# Substitutions in a Minibinder Against a Ferrovibrio Globin Domain-Containing Protein

The target is a globin domain-containing protein from Ferrovibrio.

Target sequence: MRPALATKLAEPALPQTYVTPLSPAHLGLVRATFQILTVDRDRLTEMFYARAVALDPHIQRPQLISNMVTQRLQFMLVLTDLVQQLDDLPRLAQTAAGFARRHGIYGASDPRFRTARAALAWTVDRILETERNSAIQMAWNAAFDLVEALVSGGIPAER

Starting binder, the first reference: MDAVNRLIDKFLQQGSHLDFLEYIIDRFEELSEEMSEEEAIEEVVEEFKDELDLDEEEADVLRQFLKDYAEMDGDEGGDFLYSIL

Co-folded model of the target and the binder:
Amino acid sequence: MRPALATKLAEPALPQTYVTPLSPAHLGLVRATFQILTVDRDRLTEMFYARAVALDPHIQRPQLISNMVTQRLQFMLVLTDLVQQLDDLPRLAQTAAGFARRHGIYGASDPRFRTARAALAWTVDRILETERNSAIQMAWNAAFDLVEALVSGGIPAER
Amino acid sequence: MDAVNRLIDKFLQQGSHLDFLEYIIDRFEELSEEMSEEEAIEEVVEEFKDELDLDEEEADVLRQFLKDYAEMDGDEGGDFLYSIL
Repeated sequence: MRPALATKLAEPALPQTYVTPLSPAHLGLVRATFQILTVDRDRLTEMFYARAVALDPHIQRPQLISNMVTQRLQFMLVLTDLVQQLDDLPRLAQTAAGFARRHGIYGASDPRFRTARAALAWTVDRILETERNSAIQMAWNAAFDLVEALVSGGIPAER
Repeated sequence: MDAVNRLIDKFLQQGSHLDFLEYIIDRFEELSEEMSEEEAIEEVVEEFKDELDLDEEEADVLRQFLKDYAEMDGDEGGDFLYSIL
């Protein structure tokens, strides 16, 4: 007799998407291979930005090119924090979503986020020389999926 | 190792790297309420040059970062769009 079908005033909040952590195997692979990626920060950063420009030619700006110093600083700090936070989802969500909002990126469907993800995935695969569907590639794709879900407003699972 | 990488290393020695960078930005914005942006940049650079023990080249990197931030903050033209990608 409690027919919620007629009670629009007491409607509950819509369900939210919950996000689960990486498996220990994926986390370990990402962190171990990240050490290899960071041996040459200049190469890592240069390849990332060159690929991003190649994927989206409309983002090439004279000011962007002239500010490569600033880009390397921010890129390395952001990437390092994200990798270190992969097992702390509330903090990872704060880092990823907060920074995206500061730059006007409102979710994973934004072309800027899609370009960044594609450019980083390509760069990782080239430096690490991963084969298609390798365990390393799958681990990094899982990390990218996790960050993407959090940028899209996914809620870290409690406990 | 160039000055950018040396500055990165000094940031990576802090507990939370992005939080520390945001703290620096917040200091710049606070000072910008009381002085010109140019003056605020120089004050912040001198403050953190001492705190992080930066040499002049590293301080120049930080100065350029703050200049880029001040010129591009809020610009939807995409200048800062890829600063963190």

All structures and binding outcomes here are computed estimates, not measurements, and only experiments could confirm them.

## Aspartate 9 to tyrosine with leucine 85 to proline

Is combining aspartate 9 to tyrosine with leucine 85 to proline deleterious to binding of the target?

Yes, severely so: predicted binding is far worse, and the reference stays. In the reference, the binder's Asp9, in helix 1, forms a salt bridge with target Arg41, while Leu85, at the end of the chain, packs against target Phe48 and Ala116. The mutant gives no reliable modelled pose, so its new contacts can't be read. Tyrosine has no negative charge to offer Arg41, which probably hurts, but the two substitutions aren't separated.

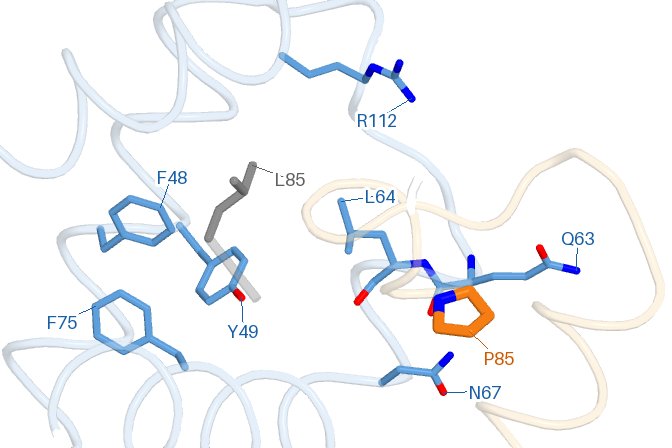
Leucine 85 to proline laid onto the earlier pose, with the old side chain gray, the new one orange and target residues, including Phe48 and Phe75, blue. The close-ups each come from a single predicted structure, whose polar contacts are dashed; the text follows the consensus of the predictions, so the two can differ.

## Aspartate 2 to glutamate with leucine 12 to valine

Say whether aspartate 2 to glutamate plus leucine 12 to valine raises binding.

It doesn't; the model expects it to lower binding, and the reference is kept. Glu2, in the N-terminal loop, preserves what Asp2 had: a salt bridge with target Arg72 and an unfavorable closeness to the like-charged Asp42. The visible loss is in helix 1, where Leu12 packs on target Leu77 and Thr80 but Val12 only grazes Thr80 and Gln84. Valine's shorter side chain plausibly reaches less of this surface. Binder His17 gains contacts with Thr80, Asp81 and Gln84, evidently without making up the difference.

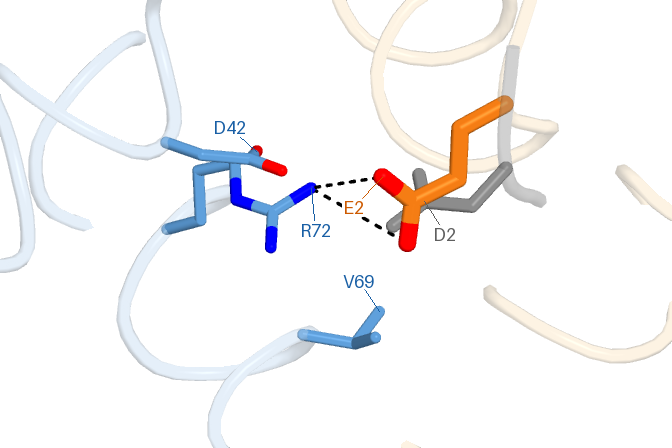
Aspartate 2 to glutamate, shown with target Asp42, Val69 and Arg72.

## Leucine 18 to arginine with leucine 85 to phenylalanine

Is binding gained or reduced with leucine 18 to arginine and leucine 85 to phenylalanine?

Neither; predicted binding is about the same, and the reference stays. Leu18, in helix 2, packs on target Leu77, Val78 and Asp81 and makes a backbone hydrogen bond to Asp81. Arg18 merely brushes Asp81. Phe85 packs on Ala116 but not Phe48. The pose shifts, costing Ser16 its hydrogen bond to Arg91 and His17 its contacts with Leu77 and Asp81, while Leu21 gains Gln74. With more contacts lost than gained, the contacts don't explain the flat result.

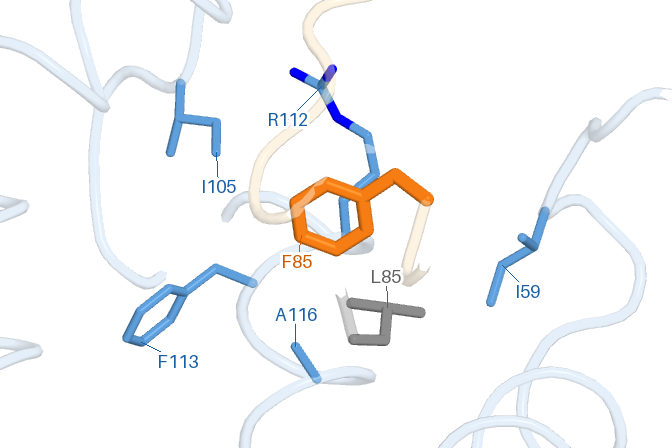
Leucine 85 to phenylalanine, with the old binder laid onto the new pose and target Ile59, Arg112 and Ala116 among the residues drawn.

## Leucine 7 to phenylalanine with glutamine 64 to threonine

Would leucine 7 to phenylalanine with glutamine 64 to threonine be considered an affinity-maturing change?

No, it is predicted to erode affinity, so the reference stands. Leu7, in helix 1, has no steady target contact, whereas Phe7 packs on target Leu73. At the same time Phe11 loses Leu73 and Leu12 loses Leu77. The bulkier ring may be gaining its place at its neighbors' expense. In helix 4, Gln64 lightly touches Asn67, and Thr64 touches Asn67 and Thr70 just as lightly.

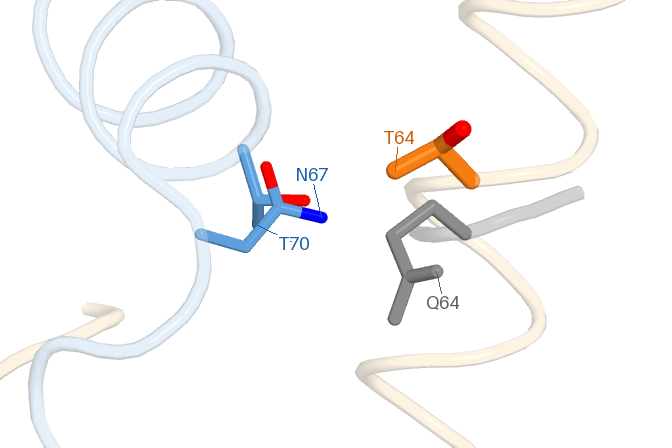
Glutamine 64 to threonine, shown with target Asn67 and Thr70.

## Asparagine 5 to phenylalanine, glutamate 22 to histidine and leucine 85 to tryptophan

Give me a call on asparagine 5 to phenylalanine, glutamate 22 to histidine and leucine 85 to tryptophan together: keep, cut, or indifferent?

Cut; predicted binding is far worse, and the reference remains. Asn5, in helix 1, makes a backbone hydrogen bond to target Arg41. Phe5 replaces it with packing on Arg41, Asp42 and Met76. In helix 2, His22 packs on Arg102, which Glu22 only grazes. Trp85 keeps Ala116 but loses Phe48. The pose shifts, and hydrogen bonds from Ser16 to Arg91 and His17 to Asp81 disappear. The added aromatic packing apparently doesn't repay these polar losses, though no single substitution can be blamed.

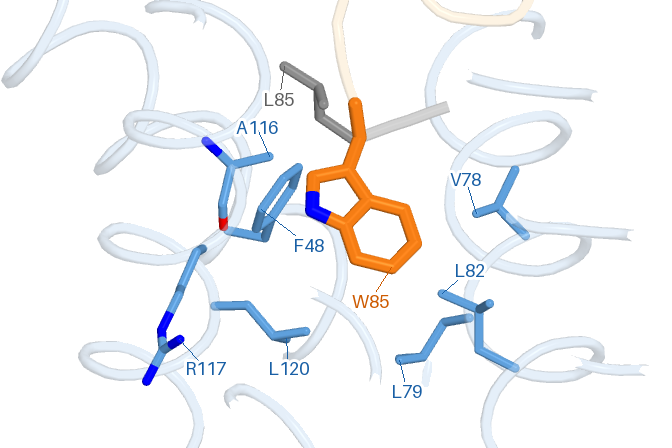
Leucine 85 to tryptophan, with target Phe48, Val78 and Ala116 among the residues drawn.

## Phenylalanine 65 to leucine with aspartate 79 to lysine

Would ordering phenylalanine 65 to leucine with aspartate 79 to lysine give me a better binder than I have now?

No, an equivalent binder by prediction, so the reference is unchanged. Phe65, in helix 4, packs on target Thr70, Leu73 and Gln74; the smaller Leu65 keeps Thr70 and Gln74 but gives up Leu73. In helix 5, Asp79 has no steady contact, and Lys79 only skims Arg102 and His103. Elsewhere Asp19 gains a salt bridge with Arg91 and Gln64 packs on Thr70. These gains may offset the lost aromatic packing.

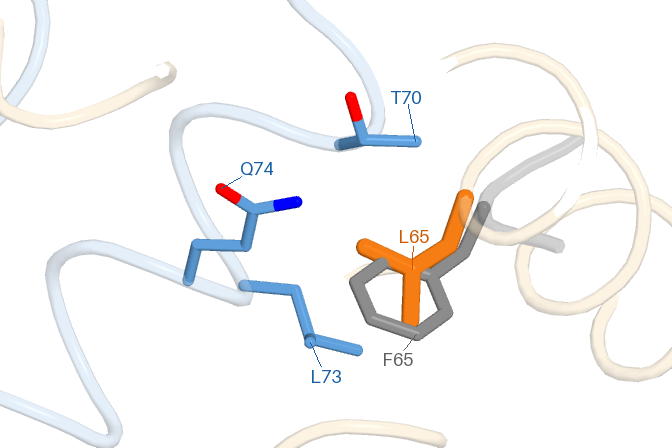
Phenylalanine 65 to leucine, shown with target Thr70, Leu73 and Gln74.

## Isoleucine 8 to methionine, glutamate 71 to lysine and leucine 85 to phenylalanine

Is the trio of isoleucine 8 to methionine, glutamate 71 to lysine and leucine 85 to phenylalanine deleterious to binding of the target?

No; it is predicted to be advantageous, and this mutant becomes the new reference. Phe85 now packs on target Phe48, Tyr49, Ala52, Ile59, Arg112 and Ala116, far more than Leu85 reached. A larger aromatic side chain plausibly fills this mostly hydrophobic patch better. In helix 1, Met8 keeps Ile8's packing on Arg41, Leu73 and Met76 but not Arg72. Residue 71, in helix 4, has no steady contact before or after. Asp19 also gains a salt bridge with Arg91. Phe85 appeared earlier in a flat mutant, with fewer contacts, so the gain can't be assigned to it alone.

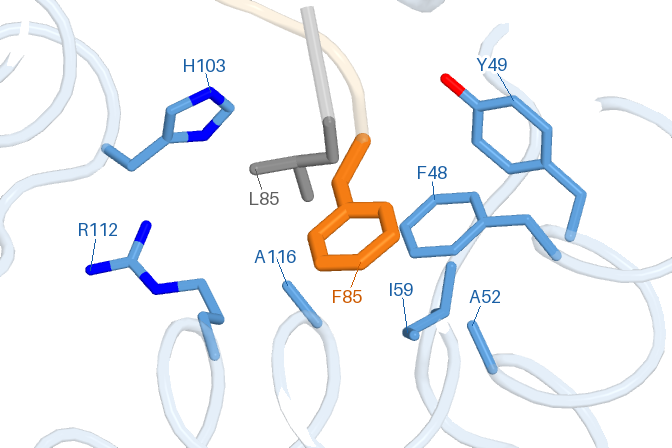
Leucine 85 to phenylalanine, with the old binder laid onto the new pose and target Phe48, Tyr49, Ile59 and Ala116 among the residues drawn.

## Aspartate 2 to isoleucine with methionine 8 to asparagine

Say whether aspartate 2 to isoleucine plus methionine 8 to asparagine raises binding.

It doesn't; it is predicted to lower it greatly, and the reference holds. Ile2 has no charge with which to keep Asp2's salt bridge to target Arg72, a likely part of the loss. Met8 packs on Arg41, Leu73 and Met76, while the shorter, polar Asn8 packs on Leu77 instead. Asn5 also loses its backbone hydrogen bond to Arg41, and Leu12 loses Leu77. New packing by Leu7, Val61 and Asp79 doesn't compensate.

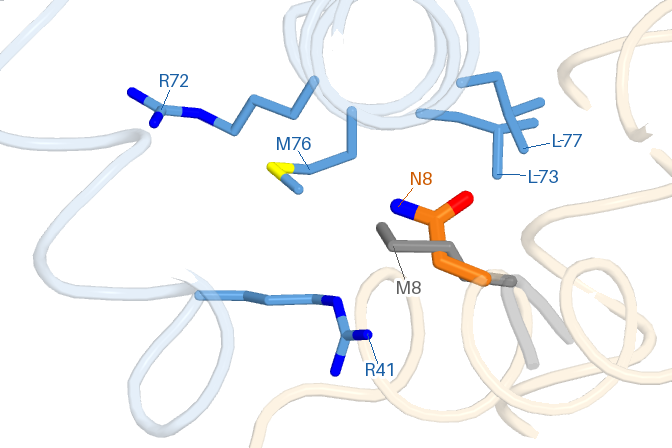
Methionine 8 to asparagine, shown with target Arg41, Arg72, Leu73, Met76 and Leu77.

## Methionine 1 to isoleucine with phenylalanine 85 to valine

Is binding gained or reduced with methionine 1 to isoleucine and phenylalanine 85 to valine?

Reduced, and by a large margin in the prediction; the reference stays. Val85 only brushes target Phe48, Tyr49, Arg112 and Ala116, and it misses Ala52 and Ile59 altogether. Valine is probably too small to cover the patch that Phe85 fills. Met1 touches Arg41 lightly and Ile1 not at all, a minor change by comparison. Val4 also loses Leu73, and Tyr82 loses Gly98.

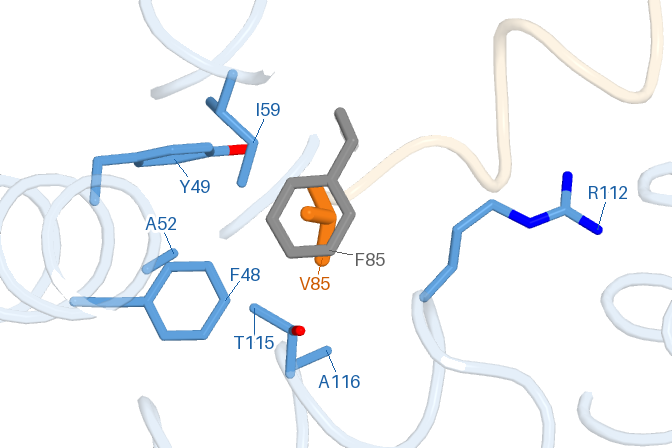
Phenylalanine 85 to valine, with target Phe48, Tyr49, Ile59 and Ala116 among the residues drawn.

## Asparagine 5 to aspartate, leucine 18 to histidine and glycine 78 to glutamate

Would asparagine 5 to aspartate, leucine 18 to histidine and glycine 78 to glutamate, made together, be considered an affinity-maturing change?

No, affinity is predicted to erode, and the reference is retained. In this reference Asn5 has a backbone hydrogen bond to target Arg41 and another hydrogen bond to Asp42. Asp5 keeps neither, only grazing Arg41 and Arg72; its negative charge is probably unwelcome near Asp42. His18 keeps the backbone hydrogen bond to Asp81, adds a side-chain one and packs on Thr95, but gives up Leu77 and Val78. Residue 78, in helix 5, makes no steady contact either way.

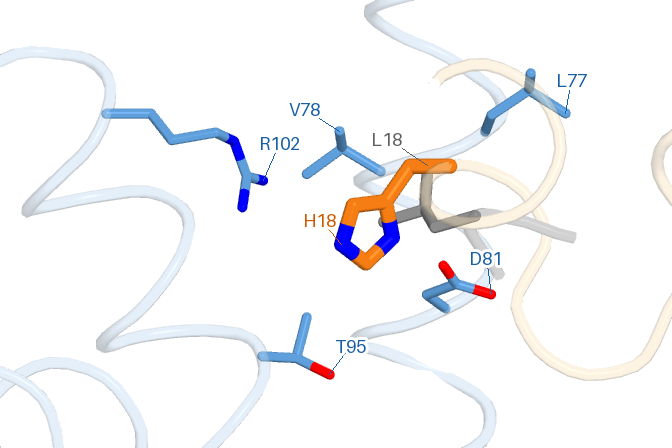
Leucine 18 to histidine, shown with target Leu77, Val78, Asp81, Thr95 and Arg102.

## Valine 4 to lysine with serine 16 to aspartate

Give me a call on valine 4 to lysine with serine 16 to aspartate: keep, cut, or indifferent?

Cut; binding is predicted to worsen greatly, leaving the reference in place. Val4, in helix 1, packs on target Arg72 and Leu73. Lys4 trades that for a salt bridge with Asp42, and Asp16 turns Ser16's hydrogen bond to Arg91 into a salt bridge. Yet the pose shifts, and Asp2 loses its salt bridge with Arg72 while Asn5 loses its hydrogen bonds to Arg41 and Asp42. A charged lysine is likely a poor substitute for valine beside Leu73, and new salt bridges don't rescue the mutant.

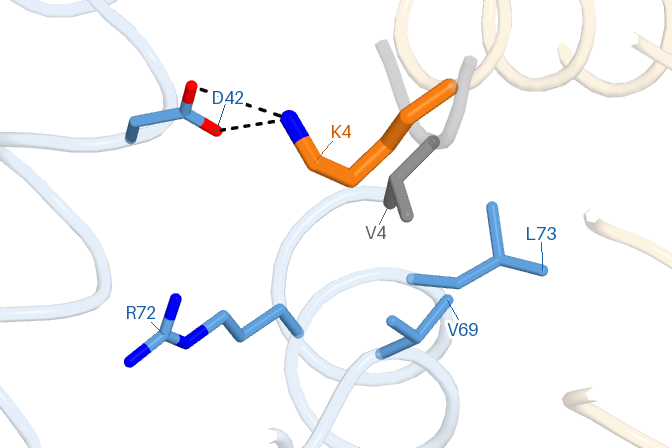
Valine 4 to lysine, shown with target Asp42, Val69, Arg72 and Leu73.

## Methionine 1 to aspartate, tyrosine 82 to histidine and isoleucine 84 to tryptophan

Would ordering methionine 1 to aspartate, tyrosine 82 to histidine and isoleucine 84 to tryptophan give me a better binder than I have now?

No, a far worse binder, according to the prediction; the reference stays. Trp84 keeps Ile84's packing on target Phe48 and backbone hydrogen bond to Tyr49, and adds Gln74, Phe75, Val78 and Phe99. Tyr82, in helix 5, packs on Gly98, Phe99 and Arg102 with a backbone hydrogen bond to His103, but the smaller His82 keeps only Arg102. That loss may outweigh tryptophan's extra contacts. Asp1 touches nothing steadily.

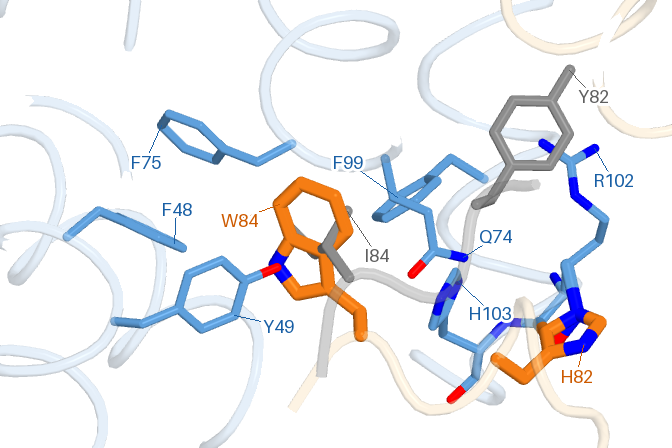
Isoleucine 84 to tryptophan and tyrosine 82 to histidine, with target Phe48, Phe99, Arg102 and His103 among the residues drawn.

## Leucine 18 to histidine with methionine 72 to lysine

Is leucine 18 to histidine, paired with methionine 72 to lysine, deleterious to binding of the target?

No; it is predicted to be advantageous, and both substitutions carry forward into a new reference. His18 keeps packing on target Val78 and the backbone hydrogen bond to Asp81, and gains a hydrogen bond to Arg102. Histidine's polar ring plausibly suits this mixed surface. Residue 72, in helix 4, has no steady contact before or after. The pose shifts: Asn5 gains a hydrogen bond to Arg41, Tyr82 packs on Ile59, and Phe85 adds a backbone hydrogen bond to Tyr49. His18 also featured in a losing trio, so its benefit isn't established alone.

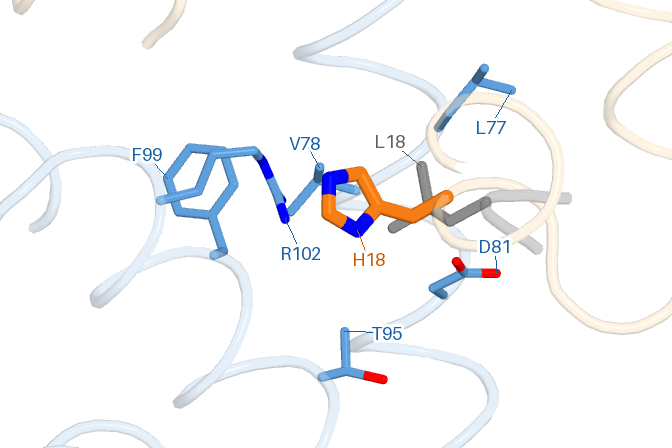
Leucine 18 to histidine, with target Val78, Asp81 and Arg102 among the residues drawn.

## Asparagine 5 to aspartate, glycine 78 to glutamate and isoleucine 84 to valine

Say whether asparagine 5 to aspartate, glycine 78 to glutamate and isoleucine 84 to valine together raise binding.

They don't; they are predicted to lower it greatly, and the reference stays. Asp5 forms a salt bridge with target Arg41 but loses Asn5's backbone hydrogen bond there and its hydrogen bond to Asp42. Again, a negative charge near Asp42 is a plausible cost. Val84 packs on Phe99 and Ala116 rather than Gln74 and His103. Glu78 makes no steady contact. The pose shifts, and His17 loses Leu77 and Thr80.

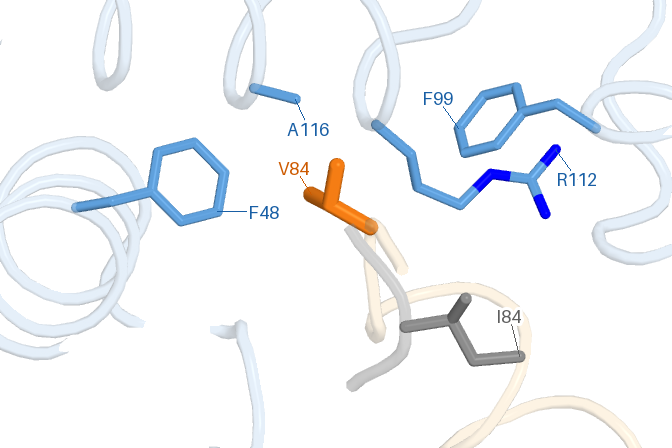
Isoleucine 84 to valine, with the old binder laid onto the new pose and target Phe48, Phe99, Arg112 and Ala116 drawn.

## Serine 16 to asparagine with leucine 21 to arginine

Is binding gained or reduced with serine 16 to asparagine and leucine 21 to arginine?

Reduced, with a large predicted drop, so the reference is kept. Asn16 preserves the hydrogen bond to target Arg91. Leu21, in helix 2, packs on Leu77, but Arg21 only skims Gln74; a charged side chain is probably a poor match for Leu77. The pose shifts as well, and His17 loses Leu77 and its backbone hydrogen bond to Asp81, while His18 loses Val78.

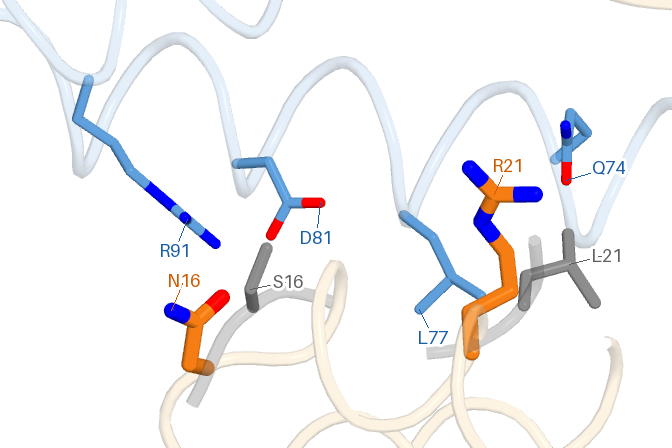
Leucine 21 to arginine and serine 16 to asparagine, shown with target Gln74, Leu77, Asp81 and Arg91.

## Leucine 12 to isoleucine, aspartate 53 to glycine and serine 83 to asparagine

Would leucine 12 to isoleucine, aspartate 53 to glycine and serine 83 to asparagine be considered an affinity-maturing change as a set?

No, the set is predicted to erode affinity badly, and the reference survives. Ile12 still packs on target Leu77 but loses Thr80, perhaps because its branched shape fits differently from leucine's. Residue 53, in a loop, has no steady contact either way, and Asn83 only grazes His103 and Arg112. With the shifted pose, Val4 loses Leu73 and His17 loses Leu77 and its backbone hydrogen bond to Asp81. His18 gains Arg91, but not enough to help.

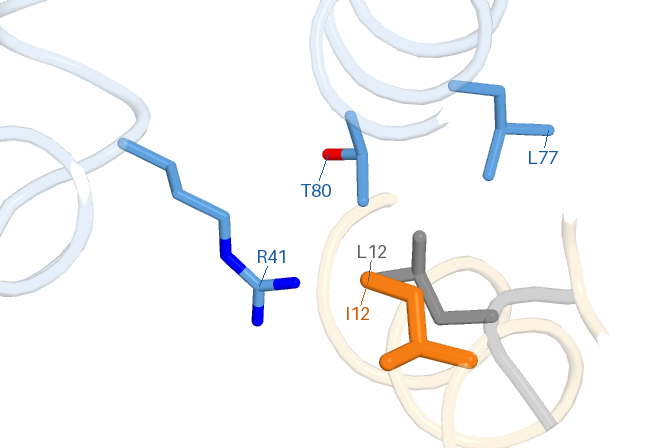
Leucine 12 to isoleucine, shown with target Arg41, Leu77 and Thr80.

## Asparagine 5 to aspartate with isoleucine 84 to valine

Give me a call on asparagine 5 to aspartate with isoleucine 84 to valine: keep, cut, or indifferent?

Cut; predicted binding is far worse, and the reference stands. Asp5 keeps the backbone hydrogen bond to target Arg41 and adds a salt bridge, but loses the hydrogen bond to Asp42, where like charges probably disfavor it. Val84 packs on Ile59 in place of Gln74 and His103. Tyr82 loses Ile59, and Phe85 loses its backbone hydrogen bond to Tyr49. Since glycine 78 is untouched here, the earlier trio's large drop doesn't depend on Glu78.

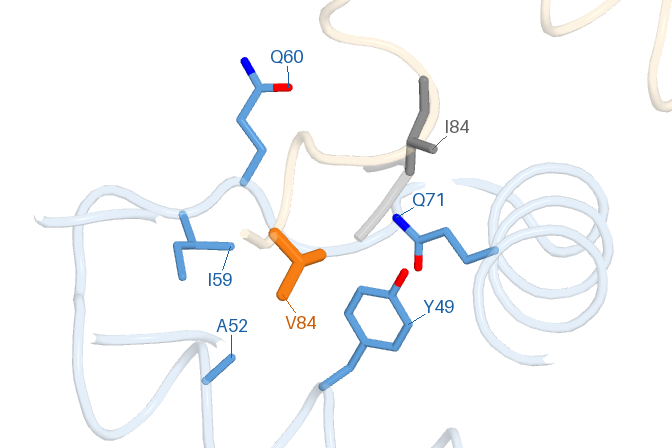
Isoleucine 84 to valine, with the old binder laid onto the new pose and target Tyr49, Ala52 and Ile59 among the residues drawn.

## The final design and what this target wants

The overall best is the last reference, predicted to bind far better than the start. It carries Met8, His18, Lys71, Lys72 and Phe85.

Final binder sequence: MDAVNRLMDKFLQQGSHHDFLEYIIDRFEELSEEMSEEEAIEEVVEEFKDELDLDEEEADVLRQFLKDYAKKDGDEGGDFLYSIF

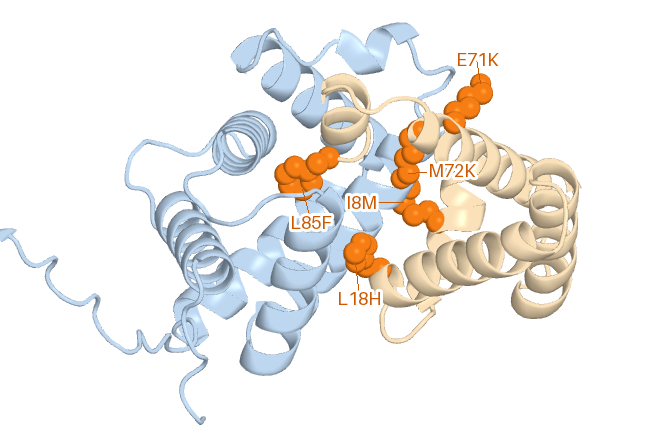
The whole final complex, with the target pale blue, the binder pale orange and the side chains that differ from the start as orange spheres.

The predictions favor a hydrophobic face on helix 1: Val4, Met8, Phe11 and Leu12 along target Arg72, Leu73, Met76, Leu77 and Thr80. Leu21 adds to it from helix 2. Polar or charged replacements at 4, 8 and 21, and trimmed or reshaped ones at 12, all occur in losing mutants.

Around that face, charge needs matching. Asp2 and Asp9 pair with Arg72 and Arg41, and Asp19 with Arg91. Position 5 seems to want neutral, polar asparagine between Arg41 and Asp42: aspartate loses in three combinations and phenylalanine in one. His17 and His18 suit the polar stretch around Asp81 and Arg102, though His18 has both won and lost in company.

At the C-terminal end, Phe85 is favored against Phe48, Tyr49 and Ala116, with one flat result as a caution; proline, tryptophan and valine there all sit in heavily losing mutants. Ile84 is best left alone, since valine and tryptophan both accompany large losses. What to avoid, then, is small side chains at 85, negative charge at 5, and trading helix 1 packing for new salt bridges. Nearly every substitution was tested in company, so these remain leanings, not isolated effects.